A site built largely of exposed strands poses two chemical problems at once: backbone groups need hydrogen-bond partners, and the greasy side chains beside them need cover from water. Here the site lay on the glycoprotein hormones alpha chain of Astyanax mexicanus, and the binder was a nanobody.

Target sequence: MASRVNHDMLQLLLPMLFMLLMPFSWSYKDLSPGCRLYPFNVTIRSDQQGTCRGAHMVYACVGYCESSAFPSRYSVMLESNFTRNITSASRCCTISKLTKVKLRVECPGGFHHDNIEILSARACRCDMCRKSRY

Starting nanobody: QVQLQESGGGLVQAGGSLRLSCTYSGQTYITFFSGWFRQAPGKERETVATILWNGGGTQYADAVKGRFTISRDNAKDTVYLEMNSLKPEDTAVYYCASLGIAVKGTGELNWGQGTQVTVSS

Predicted starting complex, target first:
């Protein structure tokens, strides 16, 4: 049995292994195509009369996550006294990282306020839906 | 148009406590966050505390960390600021604000009328 084929096979296998590993890793971790950062142009006022004004771009997480519905398992139907014959599961488009954004509002006469910080999303993720504490 | 109404301000001795409330009505858009801001005489308006409406995250200014607590009650459409260990430096007009986001990709930070908090020595 000759081993001369090993050089050609090794040269072919390395690129094929690389191609098999690359798409699987990237598509699993970084893709939530329905749940993304979405820019909003936010108007900011320092009082209700709008004497000072500003505008700033901030981000929110907007979109859709996967949901599914199945016929309930028998144990679920028994537990619910046969009132739950459909079981549903869903995820929520959630902010995974926040950042502070420092604002500047401009006023007549050259006055301004620079100490106003608001929140912006920095990253999004589909995750378990969170119950409100209230 | 969102309307915000603050309450709970007043005069208190140093070391005392107050609880501010902000009730909002007329919400027709998704609230992104709510917050408390303050402005002392001769100073710029500054952020005190913010809270995400649906994500549970909070942020505080360094000057109030450990003394102030922001919270919300979605059933009452109300945001609270619990202020403890008050100092004369906390004397200011306190403003409630809420950021609403419209489906058209715009938003507005809306403010209340303000409530005076005075901390005497």

Residues are numbered sequentially along each chain, not by an antibody scheme. Every structure and every effect on binding was computed rather than measured. In the starting model, the nanobody's CDR3 loop ran along target residues 40 to 45, while CDR1 and CDR2 met a hydrophobic surface around target Ile95, Leu98, Ile118 and Leu119. Each trial began from the best design so far, the baseline.

## Trial 1: positions 52 and 101

The swaps were Leu52 to Arg in CDR2 and Ile101 to Val in CDR3. The leucine had rested against target Leu98 and Leu119, the isoleucine against target Phe40. In the prediction, this mutant looked like a long step backward. It could not be placed reliably on the target. A charge among leucines was plausibly costly, but the shorter valine may also have contributed.

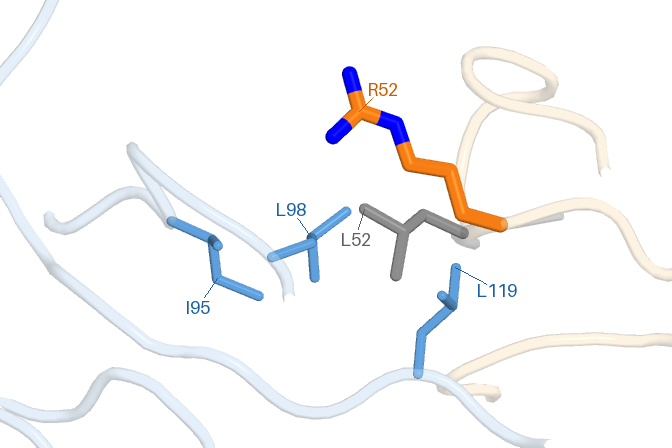
Leu52 to Arg near target Ile95, Leu98 and Leu119, with the old side chain gray, the new one orange and target residues blue. In every panel, a dashed line is a polar contact in that particular model; some don't hold up in repeat predictions, and the text doesn't count them.

## Trial 2: position 107

Gly107 to Val changed a CDR3 residue whose backbone had hydrogen-bonded to the backbones of target Asn41 and Thr43. On this prediction, the swap would make binding much weaker. No dependable pose emerged. Glycine takes little room and adopts angles that other residues resist, and this close pairing probably needed one of those properties.

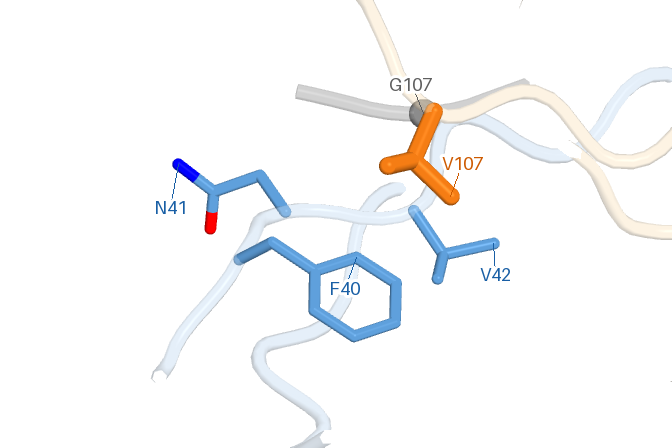
Gly107 to Val beside target Phe40, Asn41 and Val42.

## Trial 3: positions 52 and 109

Leu52 to Met came with Leu109 to Ala. Leu52 had touched target Leu98 and Leu119, while Leu109, in CDR3, had paired its backbone with target Thr43 and leaned on Ile44. Against the baseline, the variant's predicted binding was judged far worse. Its contacts were too uncertain to read. Alanine may have left Ile44 uncovered, though its effect could not be separated from methionine's.

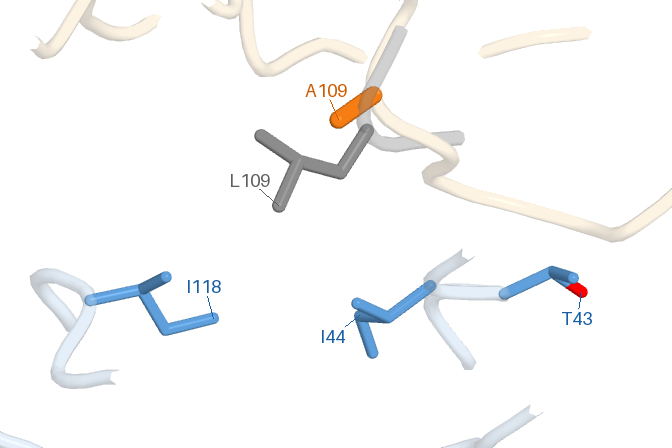
Leu109 to Ala, overlaid on the baseline's pose, with target Thr43, Ile44 and Ile118.

## Trial 4: position 105

Gly105 to Ala added a methyl group where CDR3 had bonded, backbone to backbone, with target Asn41. The computed verdict: a worse binder. The model settled on no trustworthy arrangement, but even this small side chain may have crowded or reshaped the loop.

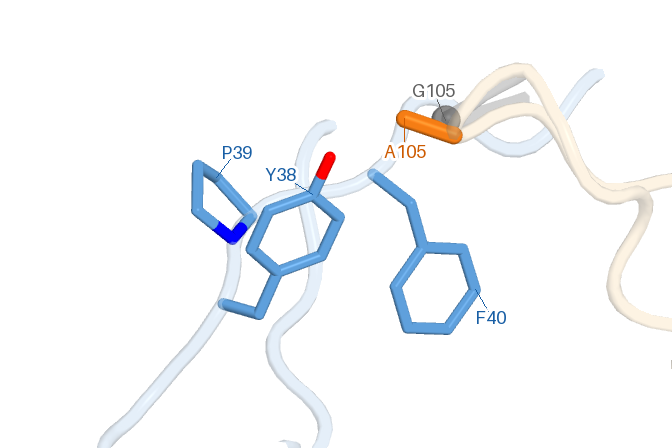
Gly105 to Ala near target Tyr38, Pro39 and Phe40.

## Trial 5: positions 32 and 55

This trial combined Phe32 to Thr in CDR1 with Gly55 to Asp in CDR2. The ring had lain against target Ala60, Ile95, Leu119 and Ser120, whereas the glycine had only grazed target Arg130. As modelled, the mutant looked like a step backward. Its placement was uncertain. Losing a broad hydrophobic contact seemed a reasonable cause, although the aspartate could not be cleared.

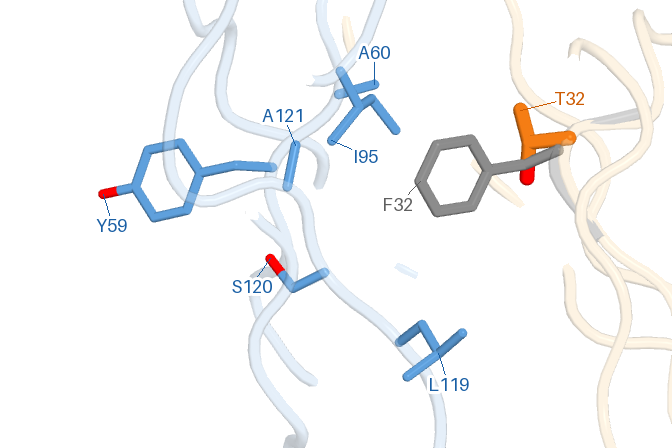
Phe32 to Thr among target Tyr59, Ala60, Ile95, Leu119 and Ser120.

## Trial 6: position 107

Gly107 to Tyr put an aromatic ring on the residue that had paired with target Asn41 and Thr43. The swap was predicted to make binding much weaker. Again there was no reliable complex to inspect. Since branched valine and aromatic tyrosine fared alike, the likely problem was the loss of glycine itself.

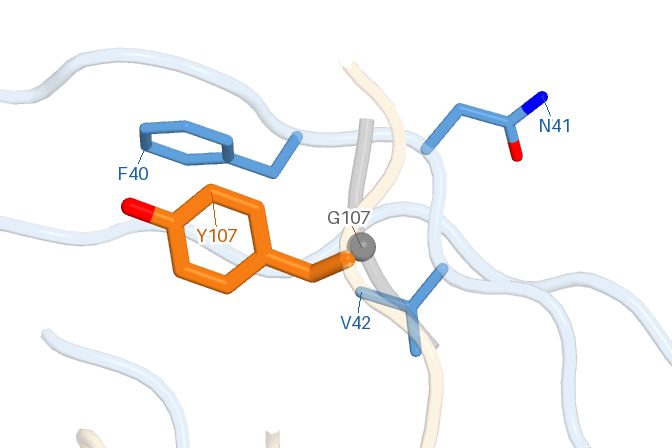
Gly107 to Tyr, superposed on the baseline's pose, with target Phe40, Asn41 and Val42.

## Trial 7: positions 52 and 99

Leu52 to Val shortened the side chain facing target Leu98 and Leu119, and Leu99 to Phe enlarged the CDR3 side chain facing target Val42. The variant's computed binding was judged worse than the baseline's. No clear pose showed why. Both swaps kept a hydrophobic character, so the trouble probably lay in shape, at either position or both.

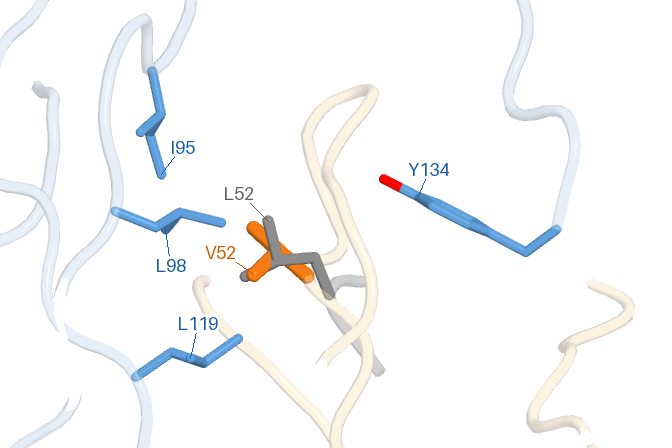
Leu52 to Val with target Ile95, Leu98, Leu119 and Tyr134.

## Trial 8: positions 55 and 57

Gly55 to Gln and Gly57 to Leu added side chains to CDR2. Gly55 had only brushed target Arg130, and Gly57 had held no lasting contact. The prediction for the pair: a better binder. Both swaps entered the baseline.

Gln55 lay against target Thr94 and Ile95 and hydrogen-bonded to the Ile95 backbone, while Leu57 lightly touched target Leu98. Binder Leu52 gained contact with target Ile95, although binder Arg45 and Gln59 let go of target His113 and Lys100, respectively. The loop seemed to have reached unused surface, but neither swap could be credited alone.

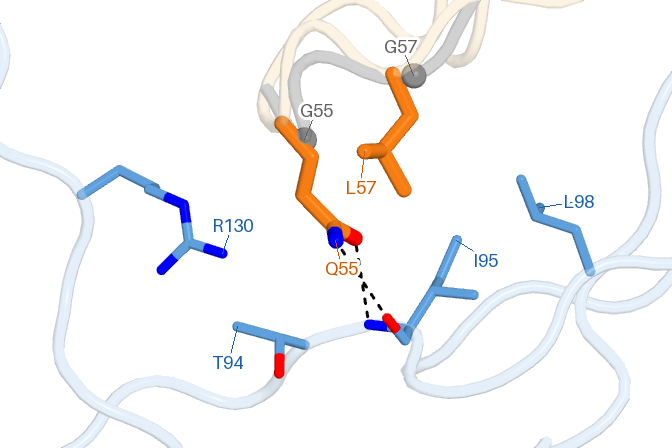
Gly55 to Gln and Gly57 to Leu near target Thr94, Ile95, Leu98 and Arg130.

## Trial 9: position 52

Leu52 to Phe enlarged a residue that, in the new baseline, touched target Ile95 and Leu98. On this prediction, the swap would make binding stronger, and it was carried forward. The ring kept both contacts and also reached target Leu119. Elsewhere, binder Gln59 met target Leu98, and binder Phe37 left target Ile116. A broad, flat side chain probably spanned this hydrophobic patch more fully than leucine had.

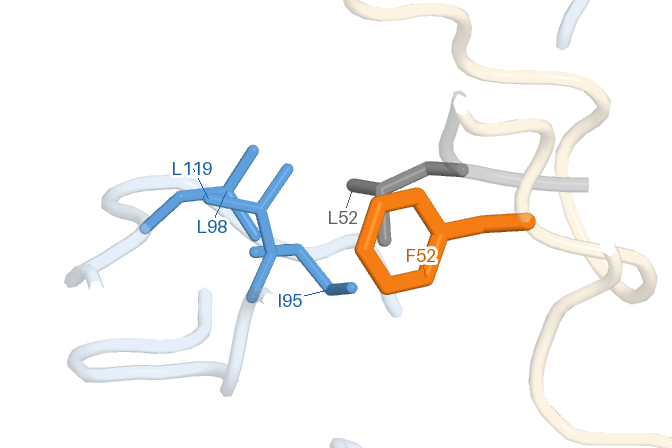
Leu52 to Phe with target Ile95, Leu98 and Leu119.

## Trial 10: positions 52 and 101

Phe52 to Val replaced the ring lying across target Ile95, Leu98 and Leu119, and Ile101 to Leu altered the neighbour of target Phe40. In the model, this mutant looked like a step backward. Val52 retained only Leu98, while Leu101 still met Phe40. Binder Phe33 and Phe37 gained contacts, and binder Gln59 and Trp111 lost some. Poorer coverage at position 52 offered the simplest explanation, though the swaps were not tested apart.

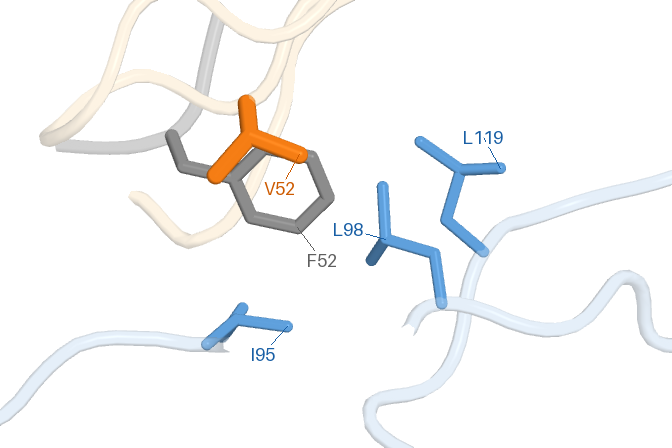
Phe52 to Val with target Ile95, Leu98 and Leu119.

## Trial 11: position 56

Gly56 to Ala changed a CDR2 residue that had skimmed target Arg130. The variant's predicted binding was judged about equivalent, and the baseline kept its glycine. Ala56 found no steady partner, and a hydrogen bond appeared between binder Asn110 and target Arg45. Unlike the glycines tested in CDR3, this peripheral one apparently had room for a methyl group.

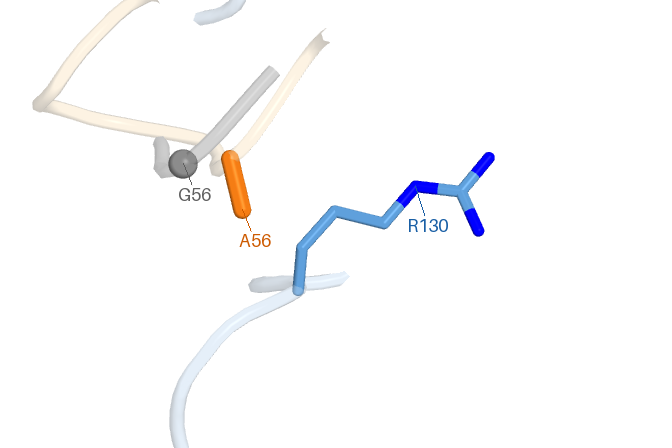
Gly56 to Ala near target Arg130.

## Trial 12: position 101

Ile101 to Phe placed a ring where isoleucine had rested on target Phe40. The computed result: a worse binder. Phe101 kept that contact and added target Ala60, while binder Thr50 lost touch with target Leu119. These contacts did not clearly explain the outcome, but they showed that touching more residues need not improve a fit.

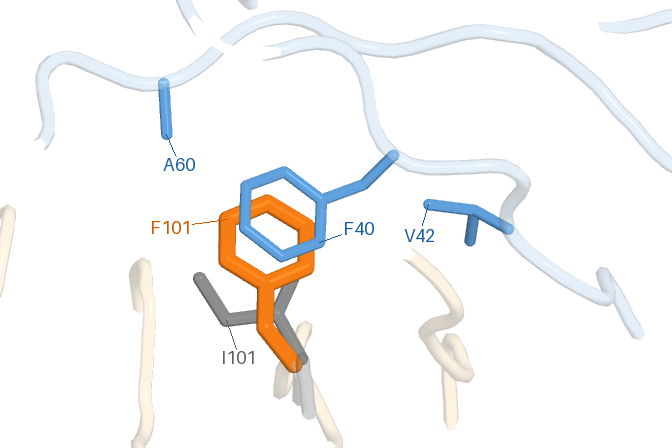
Ile101 to Phe beside target Phe40, Val42 and Ala60.

## Trial 13: position 33

Phe33 to Leu removed a CDR1 ring that had sat against target Ile118. Honestly, the mutant looked like a large step backward in the prediction. Leu33 still touched Ile118. Binder Phe37, Glu44 and Leu109 gained contacts, but binder Thr50 lost target Leu119, and binder Trp111 lost its packing against target Arg45 and Asp47. Such scattered shifts suggested that the ring had helped seat the nanobody, though they left the size of the loss unexplained.

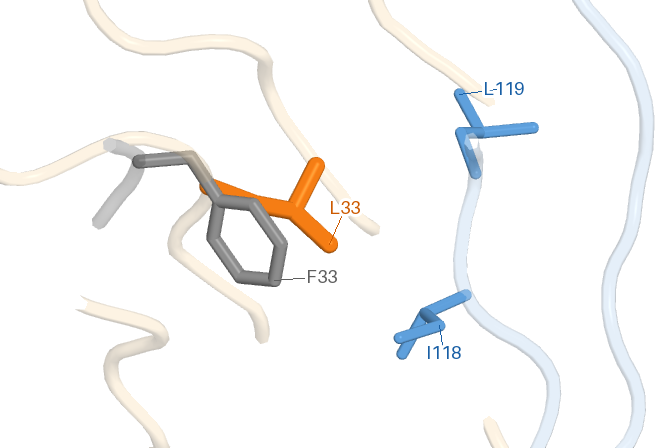
Phe33 to Leu with target Ile118 and Leu119.

## Trial 14: positions 57 and 109

Leu57 to Phe was paired with Leu109 to Pro. Leu57 had rested on target Leu98, and Leu109 had covered target Ile44 while bonding to the Thr43 backbone. Together, the swaps were predicted to make binding much weaker. No credible pose was found. Proline lacks an amide hydrogen and restricts the backbone, so it plausibly broke the strand pairing, though Phe57 may have shared the blame.

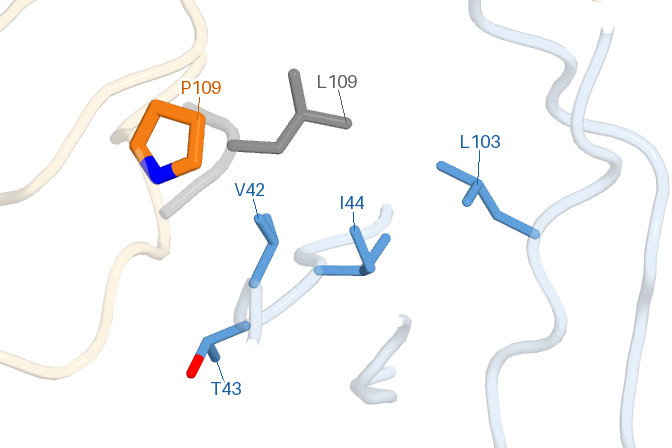
Leu109 to Pro, overlaid on the baseline's pose, with target Val42, Thr43, Ile44 and Leu103.

## Trial 15: positions 106 and 109

Thr106 to Ile accompanied Leu109 to Phe. The threonine had only grazed target Phe40 and Asn41, while the leucine had engaged target Thr43 and Ile44. Against the baseline, the variant's modelled binding was judged worse. Ile106 remained marginal. Phe109 kept leucine's contacts and added target Ile118, but binder Trp111 stopped packing against target Arg45. The ring may have nudged that tryptophan, although neither swap was isolated.

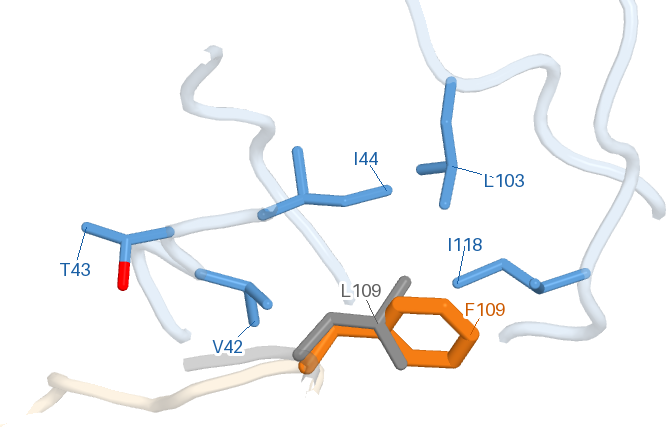
Leu109 to Phe among target Val42, Thr43, Ile44, Leu103 and Ile118.

## What the predictions favored

The best design came from trial 9 and carried Leu52 to Phe, Gly55 to Gln and Gly57 to Leu. Its predicted binding was far better than the starting nanobody's, and its interface was modelled with moderate confidence.

Final nanobody: QVQLQESGGGLVQAGGSLRLSCTYSGQTYITFFSGWFRQAPGKERETVATIFWNQGLTQYADAVKGRFTISRDNAKDTVYLEMNSLKPEDTAVYYCASLGIAVKGTGELNWGQGTQVTVSS

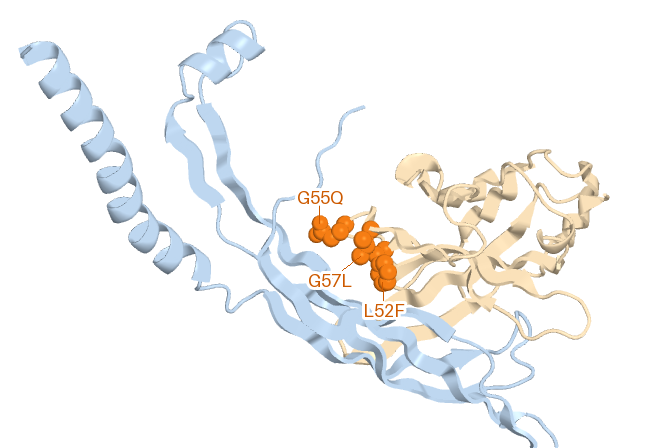
The whole final complex, with the target pale blue, the binder pale orange and the changed side chains as orange spheres.

Along target Asn41 to Thr43, the predictions favored backbone pairing through binder Gly105, Gly107 and Leu109. Medium-sized aliphatic side chains accompanied it, with binder Leu99, Ile101 and Leu109 covering target Val42, Phe40 and Ile44. Binder Glu108 formed a salt bridge with target Arg45, and Trp111 packed nearby, but neither was varied.

On the neighbouring hydrophobic surface, the predictions favored phenylalanine at binder positions 33 and 52 and, less certainly, 32. Gln55 and Leu57, taken together, extended that face toward target Thr94, Ile95 and Leu98.

The clearest things to avoid were side chains at binder positions 105 and 107, a ring at 101, and loss of the ring at 33. Paired swaps also cautioned against a charged or small residue at 52 and against replacing Leu109. Overall, the predictions favored keeping CDR3 as it was and adding contact through CDR2.